User: How does this 82-residue minibinder sit on its target, a PTS EIIA type-2 domain-containing protein?

Starting design: SPEKYIVKFEFGDFRFTLIYDTKKGKLTLKDPVVDLEHVEIMKGLVFIIGVSIAKKAGVDEDEMMKKIREVLKYIDKKFYGV

Target: MLEKLLDKDRVILNLKSKNKDDVLRELLAALKLPEDKEKLVYEALKKRESIGSTGIGKGIAIPHTRSLVLDKVYLVVGRSKEGIDFDALDGKPVHLFFLLCAPPQDPGTTYLLTLGKIAHVARKLSKREDYMEIEDPDEFIKYLAKLEEEE

A model of the two together, with the target as the first chain:
Amino acid sequence: MLEKLLDKDRVILNLKSKNKDDVLRELLAALKLPEDKEKLVYEALKKRESIGSTGIGKGIAIPHTRSLVLDKVYLVVGRSKEGIDFDALDGKPVHLFFLLCAPPQDPGTTYLLTLGKIAHVARKLSKREDYMEIEDPDEFIKYLAKLEEEE
Amino acid sequence: SPEKYIVKFEFGDFRFTLIYDTKKGKLTLKDPVVDLEHVEIMKGLVFIIGVSIAKKAGVDEDEMMKKIREVLKYIDKKFYGV
Repeated sequence: MLEKLLDKDRVILNLKSKNKDDVLRELLAALKLPEDKEKLVYEALKKRESIGSTGIGKGIAIPHTRSLVLDKVYLVVGRSKEGIDFDALDGKPVHLFFLLCAPPQDPGTTYLLTLGKIAHVARKLSKREDYMEIEDPDEFIKYLAKLEEEE
Repeated sequence: SPEKYIVKFEFGDFRFTLIYDTKKGKLTLKDPVVDLEHVEIMKGLVFIIGVSIAKKAGVDEDEMMKKIREVLKYIDKKFYGV
């Protein structure tokens, strides 16, 4: 399921950002949205993060939002080997980001299903470090798909 | 076949238990510990775990979706006041 939302252009294995606002911009830029739509989605992401960080601990964050300007569910995965200060719940840097952006309507429950799948995979990743050695985006996507199929 | 399917989820301080009682046909969320900003993530997890339970328990998909939606409504009321 997650692999259907990803391709090599939506996997950023070497995030350059050093802070929360920059990493949200860097992740969102991978979607290559028109400038006016990108701006609105960025503002929605910032608004969501202002309620409380989506850095859920163990080096993982799941920034997410819904926006009227989107026509479908979008997923971007980003990795920072150094870690980024994202105000995570456990006070630790975030090394892995799952950006989820979706339209406001979810009649097929795609958004919630995707969010749950991300959290499930994220929990498995929190117990591992071998994904830090992967340097090929296509290999990373296959790795995530394998974890998604595991119990 | 088990009389109950019990799934405990834990990730840092974020945790809950989802229980399906096959005899009563009831899906229950027990002891949720989650910060308000992560409630949507919990709803997503309840959704996928509930679907997994349905497959293991041989419950009709439409019937389990009704039970999952009831749990999601309970979460909304408990944490969002709606």

Model: All structures and binding effects here are predicted by computation, not measured. The binder's first helix lays Ile41, Leu45, Phe47 and Ile48 along the target's Thr109 to His120 stretch. From its first strand, Phe9 and Phe11 meet target Arg123, and its loop residues Glu37 and His38 hydrogen-bond to target Arg48 and Ser53. Each mutant is compared with the parent, the best design so far.

User: What happens with tyrosine in place of Phe11 and alanine in place of Leu72?

Model: The mutant is predicted to bind far more weakly, with no reliable pose. Phe11 lies against target Ile56, Gly57, Lys58, Arg123 and Ser126, where a hydroxyl may not fit. Leu72, in the second helix, only grazes the target but may support the fold. Either substitution could be responsible.

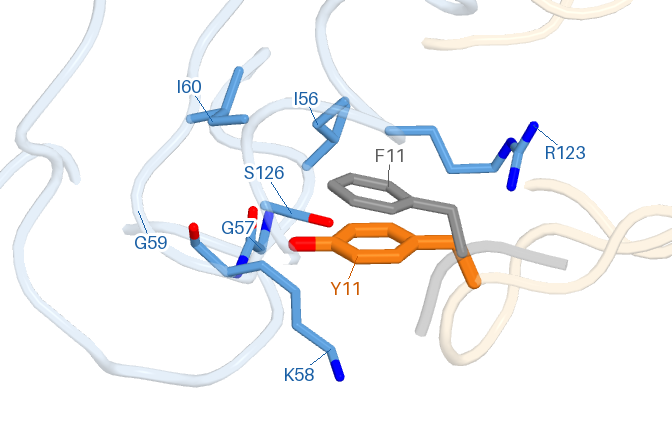
Tyrosine (orange) in place of Phe11 (gray), overlaid on the parent's pose, with target residues including Ile56 and Arg123 in blue. These views use one predicted model apiece and draw its polar contacts as dashes; the text goes by what most predictions agree on, which may be fewer bonds.

User: And alanine in place of Ile48?

Model: This one is predicted to bind more tightly and becomes the parent. Isoleucine touches target Leu113, Gly116 and Lys117, while alanine keeps only Gly116. Alanine favors helices and may let the two helices settle together more comfortably.

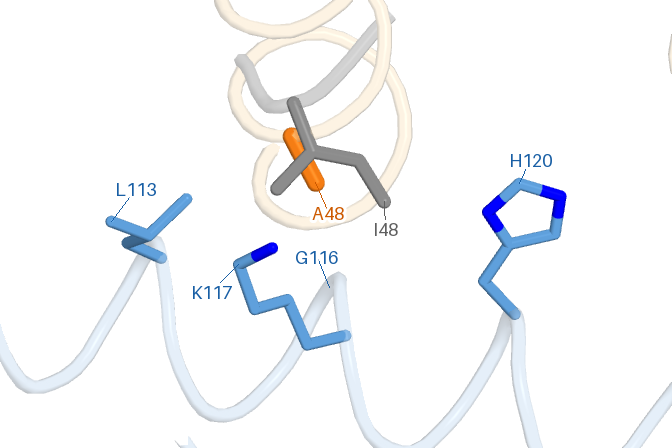
Alanine in place of Ile48, facing target Leu113, Gly116 and Lys117.

User: What about aspartate in place of His38?

Model: Predicted binding is far weaker. Histidine hydrogen-bonds to the target's Ser53 backbone and rests against Ile56 and Leu89. With aspartate, the binder sits differently, forming salt bridges to target Arg123 and Lys127 that apparently cannot replace the original fit.

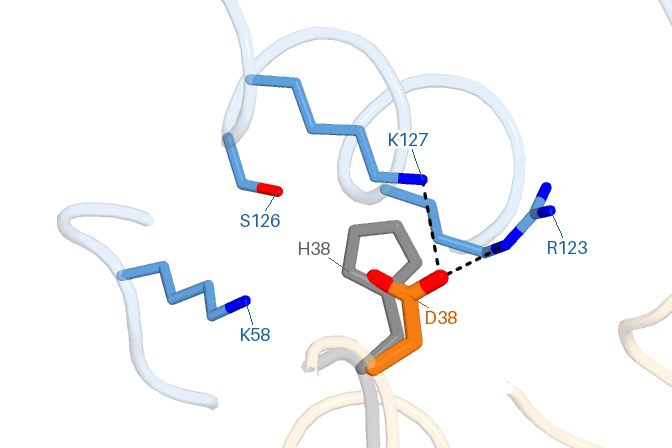
Aspartate in place of His38, with the parent overlaid on the mutant, near target Arg123 and Lys127.

User: Suppose aspartate in place of His38 comes with tyrosine in place of Phe9?

Model: The pair is predicted to bind far more weakly. No dependable pose shows what becomes of Phe9's contact with target Arg123. Aspartate is damaging alone, so this says little about tyrosine.

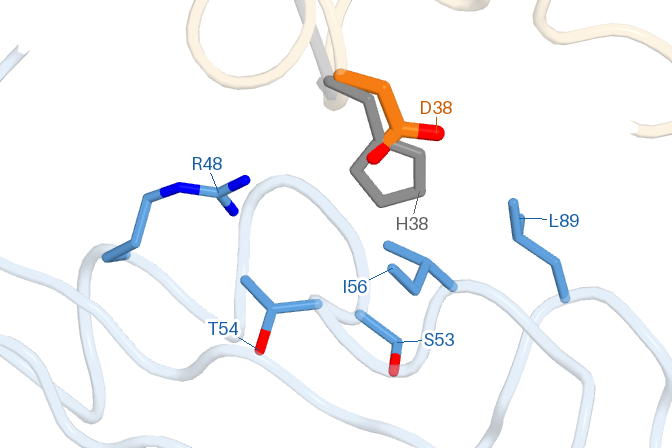
Aspartate in place of His38, overlaid on the parent's pose beside target Ser53, Ile56 and Leu89.

User: How about leucine in place of Phe9 and valine in place of Ile41?

Model: The mutant is predicted to bind more weakly. Leucine still meets target Arg123, while valine keeps target Leu115 but loses His64. Binder Phe11 also loses target Lys58 and Ser126. The smaller side chains may fill the interface less well, though their effects cannot be separated.

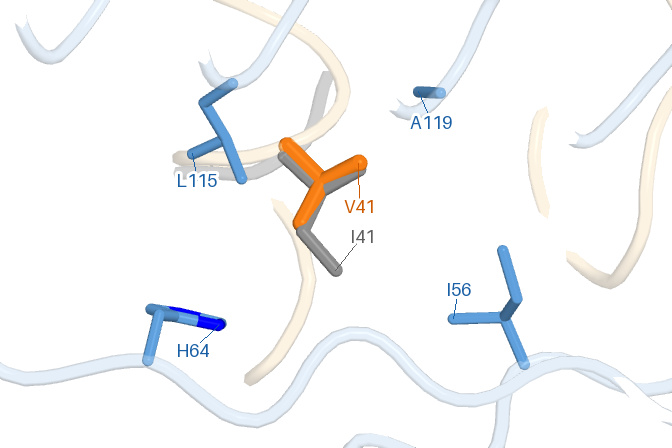
Valine in place of Ile41, near target His64 and Leu115.

User: What do glutamine in place of Glu37 and threonine in place of Phe47 do?

Model: Together they are predicted to tighten binding, and both carry forward. Glutamine keeps the backbone hydrogen bond to target Arg48 and the contact with Gly52, adding a hydrogen bond to the Ser53 backbone. Threonine stays against target Leu112 and Leu113 but gives up Thr109 in this model. The added bond may help, but neither substitution is tested alone.

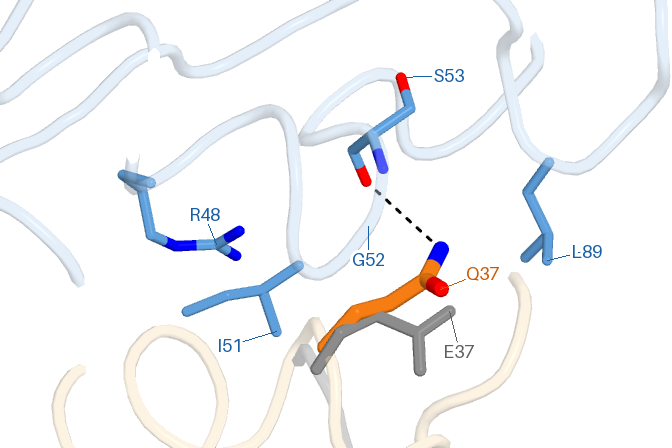
Glutamine in place of Glu37, beside target Arg48, Gly52 and Ser53.

User: And tyrosine in place of Phe9 with lysine in place of Asp35?

Model: This mutant is predicted to bind more tightly, making it the new parent. Tyrosine keeps target Arg123 but drops the parent's contact with target His120. In the binder's loop, lysine lies against target Leu89, which aspartate scarcely reaches. Its longer hydrocarbon stem plausibly suits leucine, although the gain belongs to the pair.

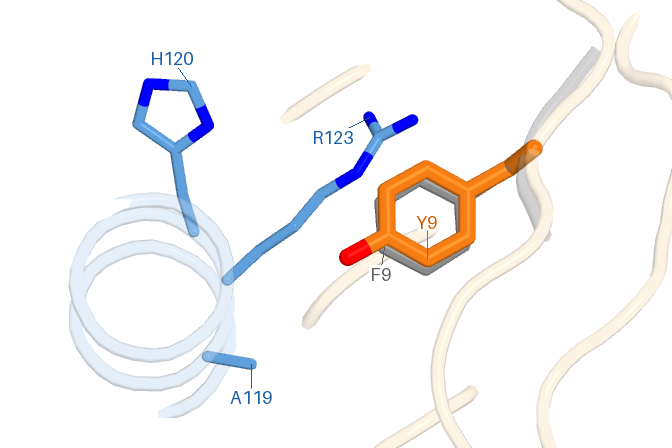
Tyrosine in place of Phe9, near target Ala119, His120 and Arg123.

User: What about serine in place of Asp13 and serine in place of Gly44?

Model: Much weaker binding is predicted. Binder loop position 13 largely lets go of target Leu89. In the first helix, Gly44 only brushes the target, whereas serine meets target Leu112 and Leu115 and hydrogen-bonds to the Gly116 backbone. Nearby, binder Lys43 and Thr47 lose contacts, suggesting that a side chain here disturbs how the helix sits.

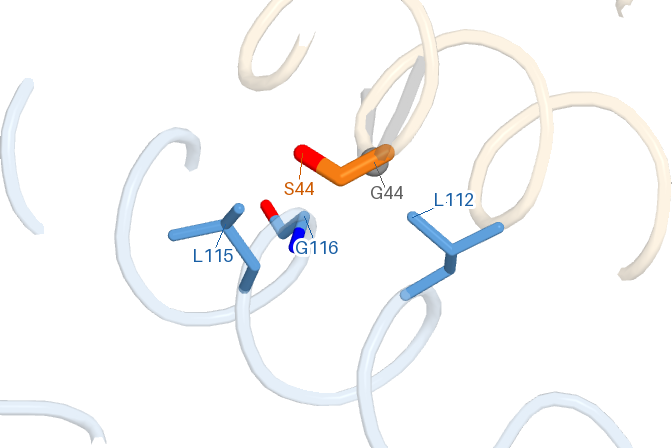
Serine in place of Gly44, facing target Leu112, Leu115 and Gly116.

User: How does asparagine in place of His38 fare with phenylalanine in place of Met64?

Model: The mutant is predicted to bind more weakly. Asparagine loses the hydrogen bond to target Ser53 and only skims Ile56. Position 64, in the binder's second helix, has no lasting target contact either way, so losing histidine seems the likelier cause, though an effect on the fold is possible.

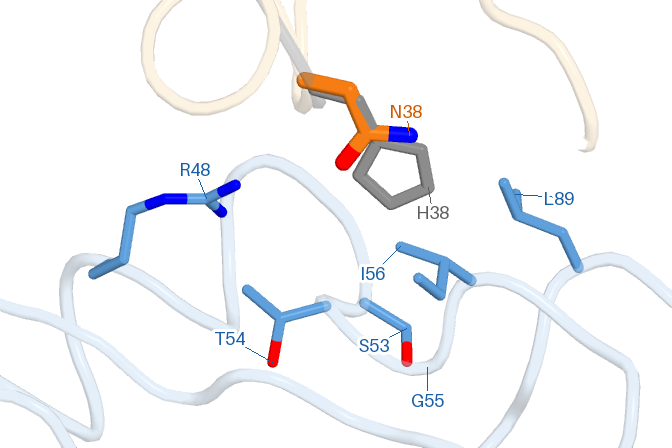
Asparagine in place of His38, near target Ser53, Ile56 and Leu89.

User: And aspartate in place of Glu10?

Model: Predicted binding is essentially unchanged, and the parent stays. Both acidic residues at this strand position hardly reach target Arg123, so side-chain length seems to matter little.

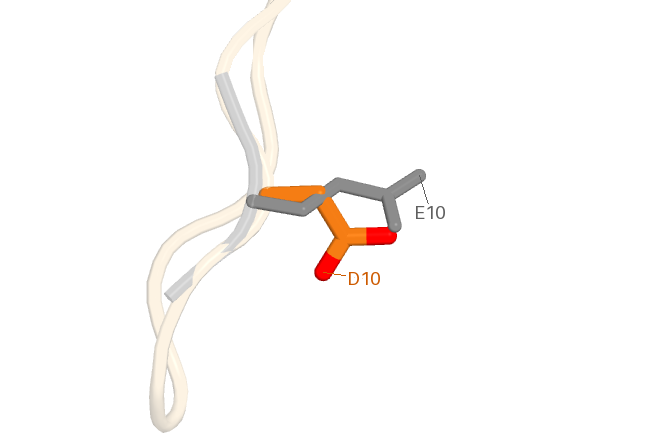
Aspartate in place of Glu10, with no target residue close enough to draw.

User: What comes of arginine in place of Ile41 and tyrosine in place of Lys56?

Model: This mutant is predicted to bind far more weakly and cannot be placed with confidence. Ile41 nestles among target Ile62, His64 and Leu115, a largely nonpolar patch likely to resist a charge. Tyrosine also removes the charge that Lys56, in the first helix, pairs with target Glu151. Both could contribute.

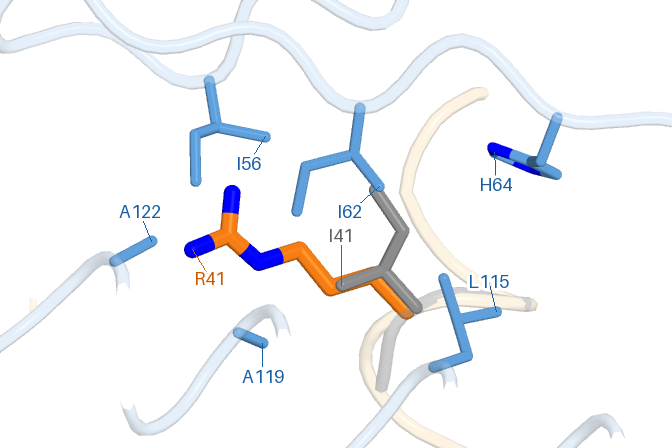
Arginine in place of Ile41, overlaid on the parent's pose among target Ile62, His64 and Leu115.

User: What about tyrosine in place of His38 and methionine in place of Glu40?

Model: The prediction is weaker binding. Tyrosine preserves histidine's contacts with target Ser53 and Ile56 and adds Leu89. Methionine, in the first helix, reaches target Tyr111 and Leu115, where glutamate makes little contact. Binder Phe11, Lys43 and Thr47 lose contacts, however, so local gains may cost fit elsewhere.

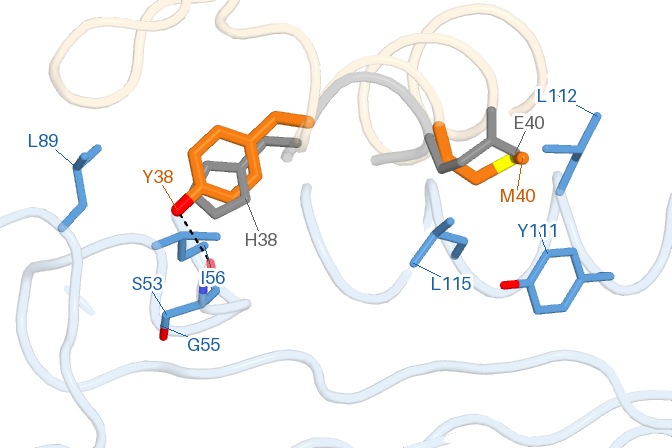
Tyrosine in place of His38 and methionine in place of Glu40, near target Ser53, Leu89, Tyr111 and Leu115.

User: And tyrosine in place of Ile41 with arginine in place of Lys43?

Model: The pair is predicted to bind more weakly. Tyrosine retains isoleucine's partners, adding target Ile56 and a hydrogen bond to the Thr54 backbone. Arginine, on the same helix, rests on target Leu112 as lysine does. Binder Thr47 loses target Thr109, but the contacts do not readily explain the decline.

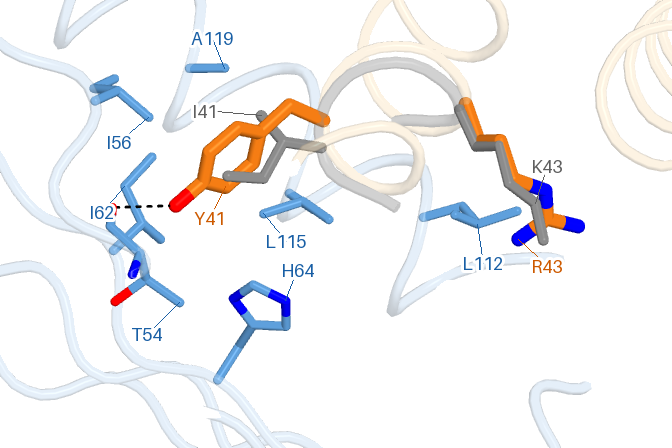
Tyrosine in place of Ile41 and arginine in place of Lys43, near target Thr54, His64 and Leu112.

User: How about leucine in place of Thr47 and isoleucine in place of Ala48?

Model: Binding is predicted to weaken. Leucine keeps target Leu112 and Leu113 but loses Thr109. Isoleucine spreads beyond target Gly116 to Leu113, Lys117 and His120, while binder Phe14 and Met65 lose their target contacts. This agrees with the earlier preference for alanine over isoleucine, though leucine may contribute.

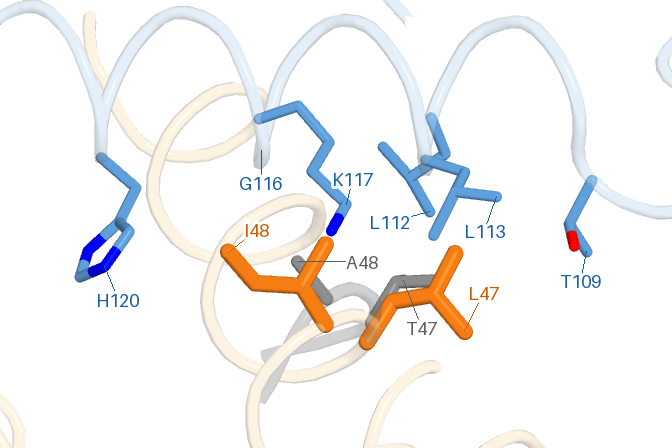
Leucine in place of Thr47 and isoleucine in place of Ala48, facing target Thr109, Leu113 and Gly116.

User: What does leucine in place of Gly44 do?

Model: The mutant is predicted to bind far more weakly. Glycine sits lightly by target Leu112 and Gly116, whereas leucine meets His64 and Leu115 with the binder repositioned. Together with the serine mutant, this suggests that the parent's arrangement leaves little room for a side chain.

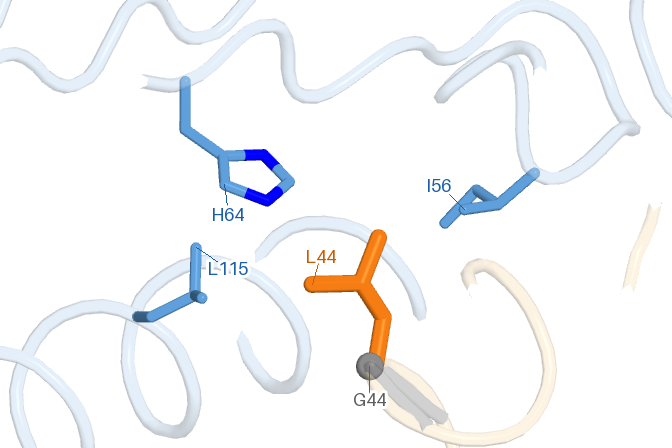
Leucine in place of Gly44, with the parent overlaid on the mutant, near target His64 and Leu115.

User: And isoleucine in place of Phe11?

Model: Predicted binding drops sharply. Isoleucine touches target Ile56 and Gly57 but loses Ala122, Arg123 and Ser126, and binder Phe14 and His38 come away from target Ile56. Being hydrophobic is apparently not enough: the ring seems needed to span the target's loop and helix.

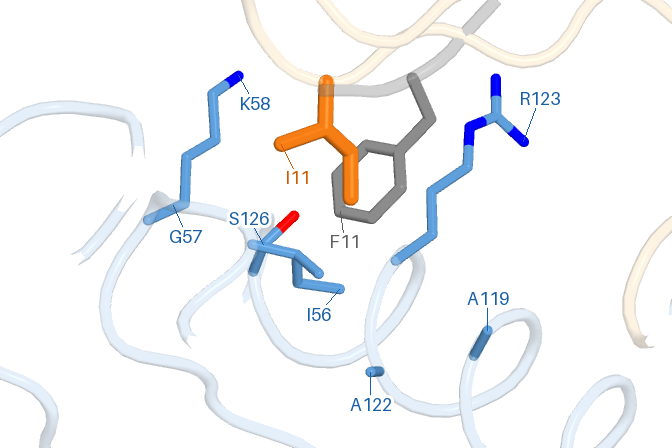
Isoleucine in place of Phe11, among target Ile56, Gly57, Ala122 and Arg123.

User: What about leucine in place of Ala48 and valine in place of Arg69?

Model: This mutant is predicted to bind about as tightly as the parent, which is retained. Leucine adds target Leu113, Lys117 and His120 to Gly116, with contacts elsewhere both gained and lost. Position 69, in the binder's second helix, stays marginal. Unless valine masks a cost, position 48 tolerates bulk, and isoleucine's drawback may be its branching next to the helix backbone.

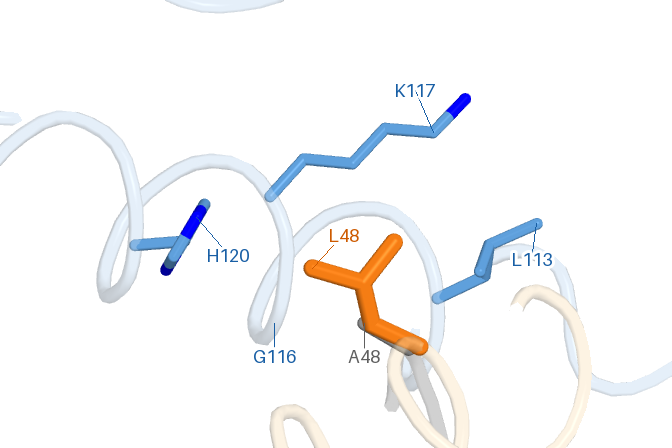
Leucine in place of Ala48, facing target Leu113, Gly116, Lys117 and His120.

User: How do arginine in place of Gln37 and leucine in place of Val51 fare?

Model: They are predicted to weaken binding. Arginine keeps glutamine's contacts with target Arg48 and Gly52, and leucine, in the first helix, settles on target Leu113, which valine only grazes. Binder Lys43 and Thr47 both lose target Leu112, and Thr47 also loses target Thr109. Repulsion from target Arg48 or a nudge to the helix could be responsible.

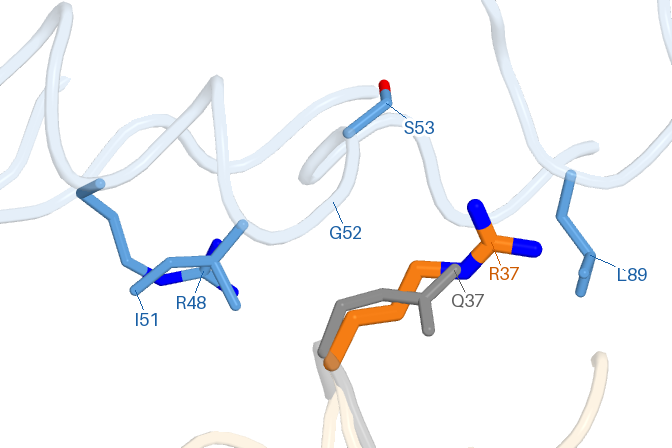
Arginine in place of Gln37, beside target Arg48, Gly52 and Ser53.

User: And proline in place of Phe11 with asparagine in place of Leu45?

Model: The mutant is predicted to bind far more weakly. Proline retains just a trace of the ring's contact with target Arg123, and asparagine scarcely meets target Ala119, leucine's partner. Binder His38 also loses its hydrogen bond to target Ser53. Proline may distort the strand, while polar asparagine probably suits that nonpolar spot poorly.

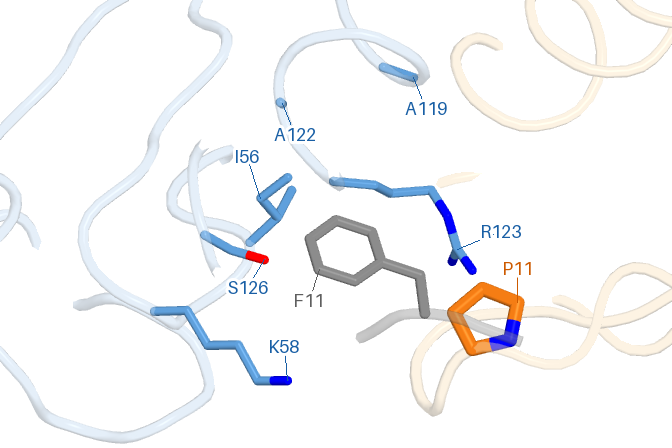
Proline in place of Phe11, near target Ile56, Ala122 and Arg123.

User: Which design comes out best overall?

Model: The best has tyrosine in place of Phe9, lysine in place of Asp35, glutamine in place of Glu37, threonine in place of Phe47 and alanine in place of Ile48. It is predicted to bind far more tightly than the start, with a confidently modelled interface.

Final design: SPEKYIVKYEFGDFRFTLIYDTKKGKLTLKDPVVKLQHVEIMKGLVTAIGVSIAKKAGVDEDEMMKKIREVLKYIDKKFYGV

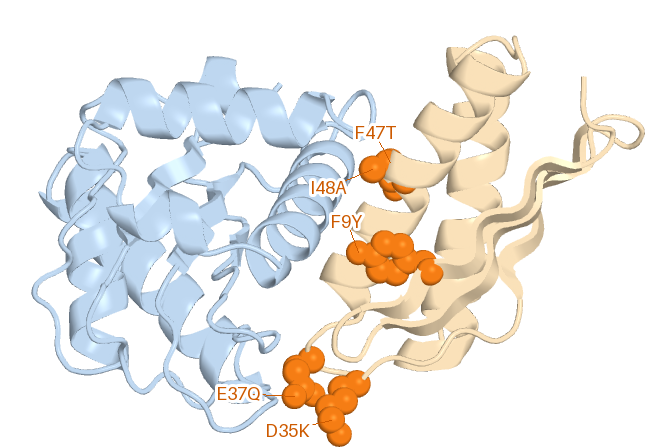
The whole final complex, with the target pale blue, the binder pale orange and side chains that differ from the start as orange spheres.

User: What does this target want from a binder?

Model: The predictions favor phenylalanine at binder position 11, bridging target Ile56 and the helix around Arg123, and histidine at 38, hydrogen-bonded to the target's Ser53 backbone. Along the binder's first helix, they favor isoleucine at 41 against target Ile62, His64 and Leu115, with glycine at 44 and alanine at 48 opposite target Gly116. Leucine may also be tolerated at 48.

Support for binder Tyr9, Lys35, Gln37 and Thr47 comes only from paired substitutions, as does the case for keeping nonpolar Leu45 and the Lys56 salt bridge.

The predictions argue against replacing Phe11 or His38, adding a side chain at 44, or using isoleucine at 48. Less directly, they disfavor smaller, charged or aromatic residues at 41. Extra contacts alone are a poor guide, since several mutants gain them locally, lose others and are predicted to bind more weakly.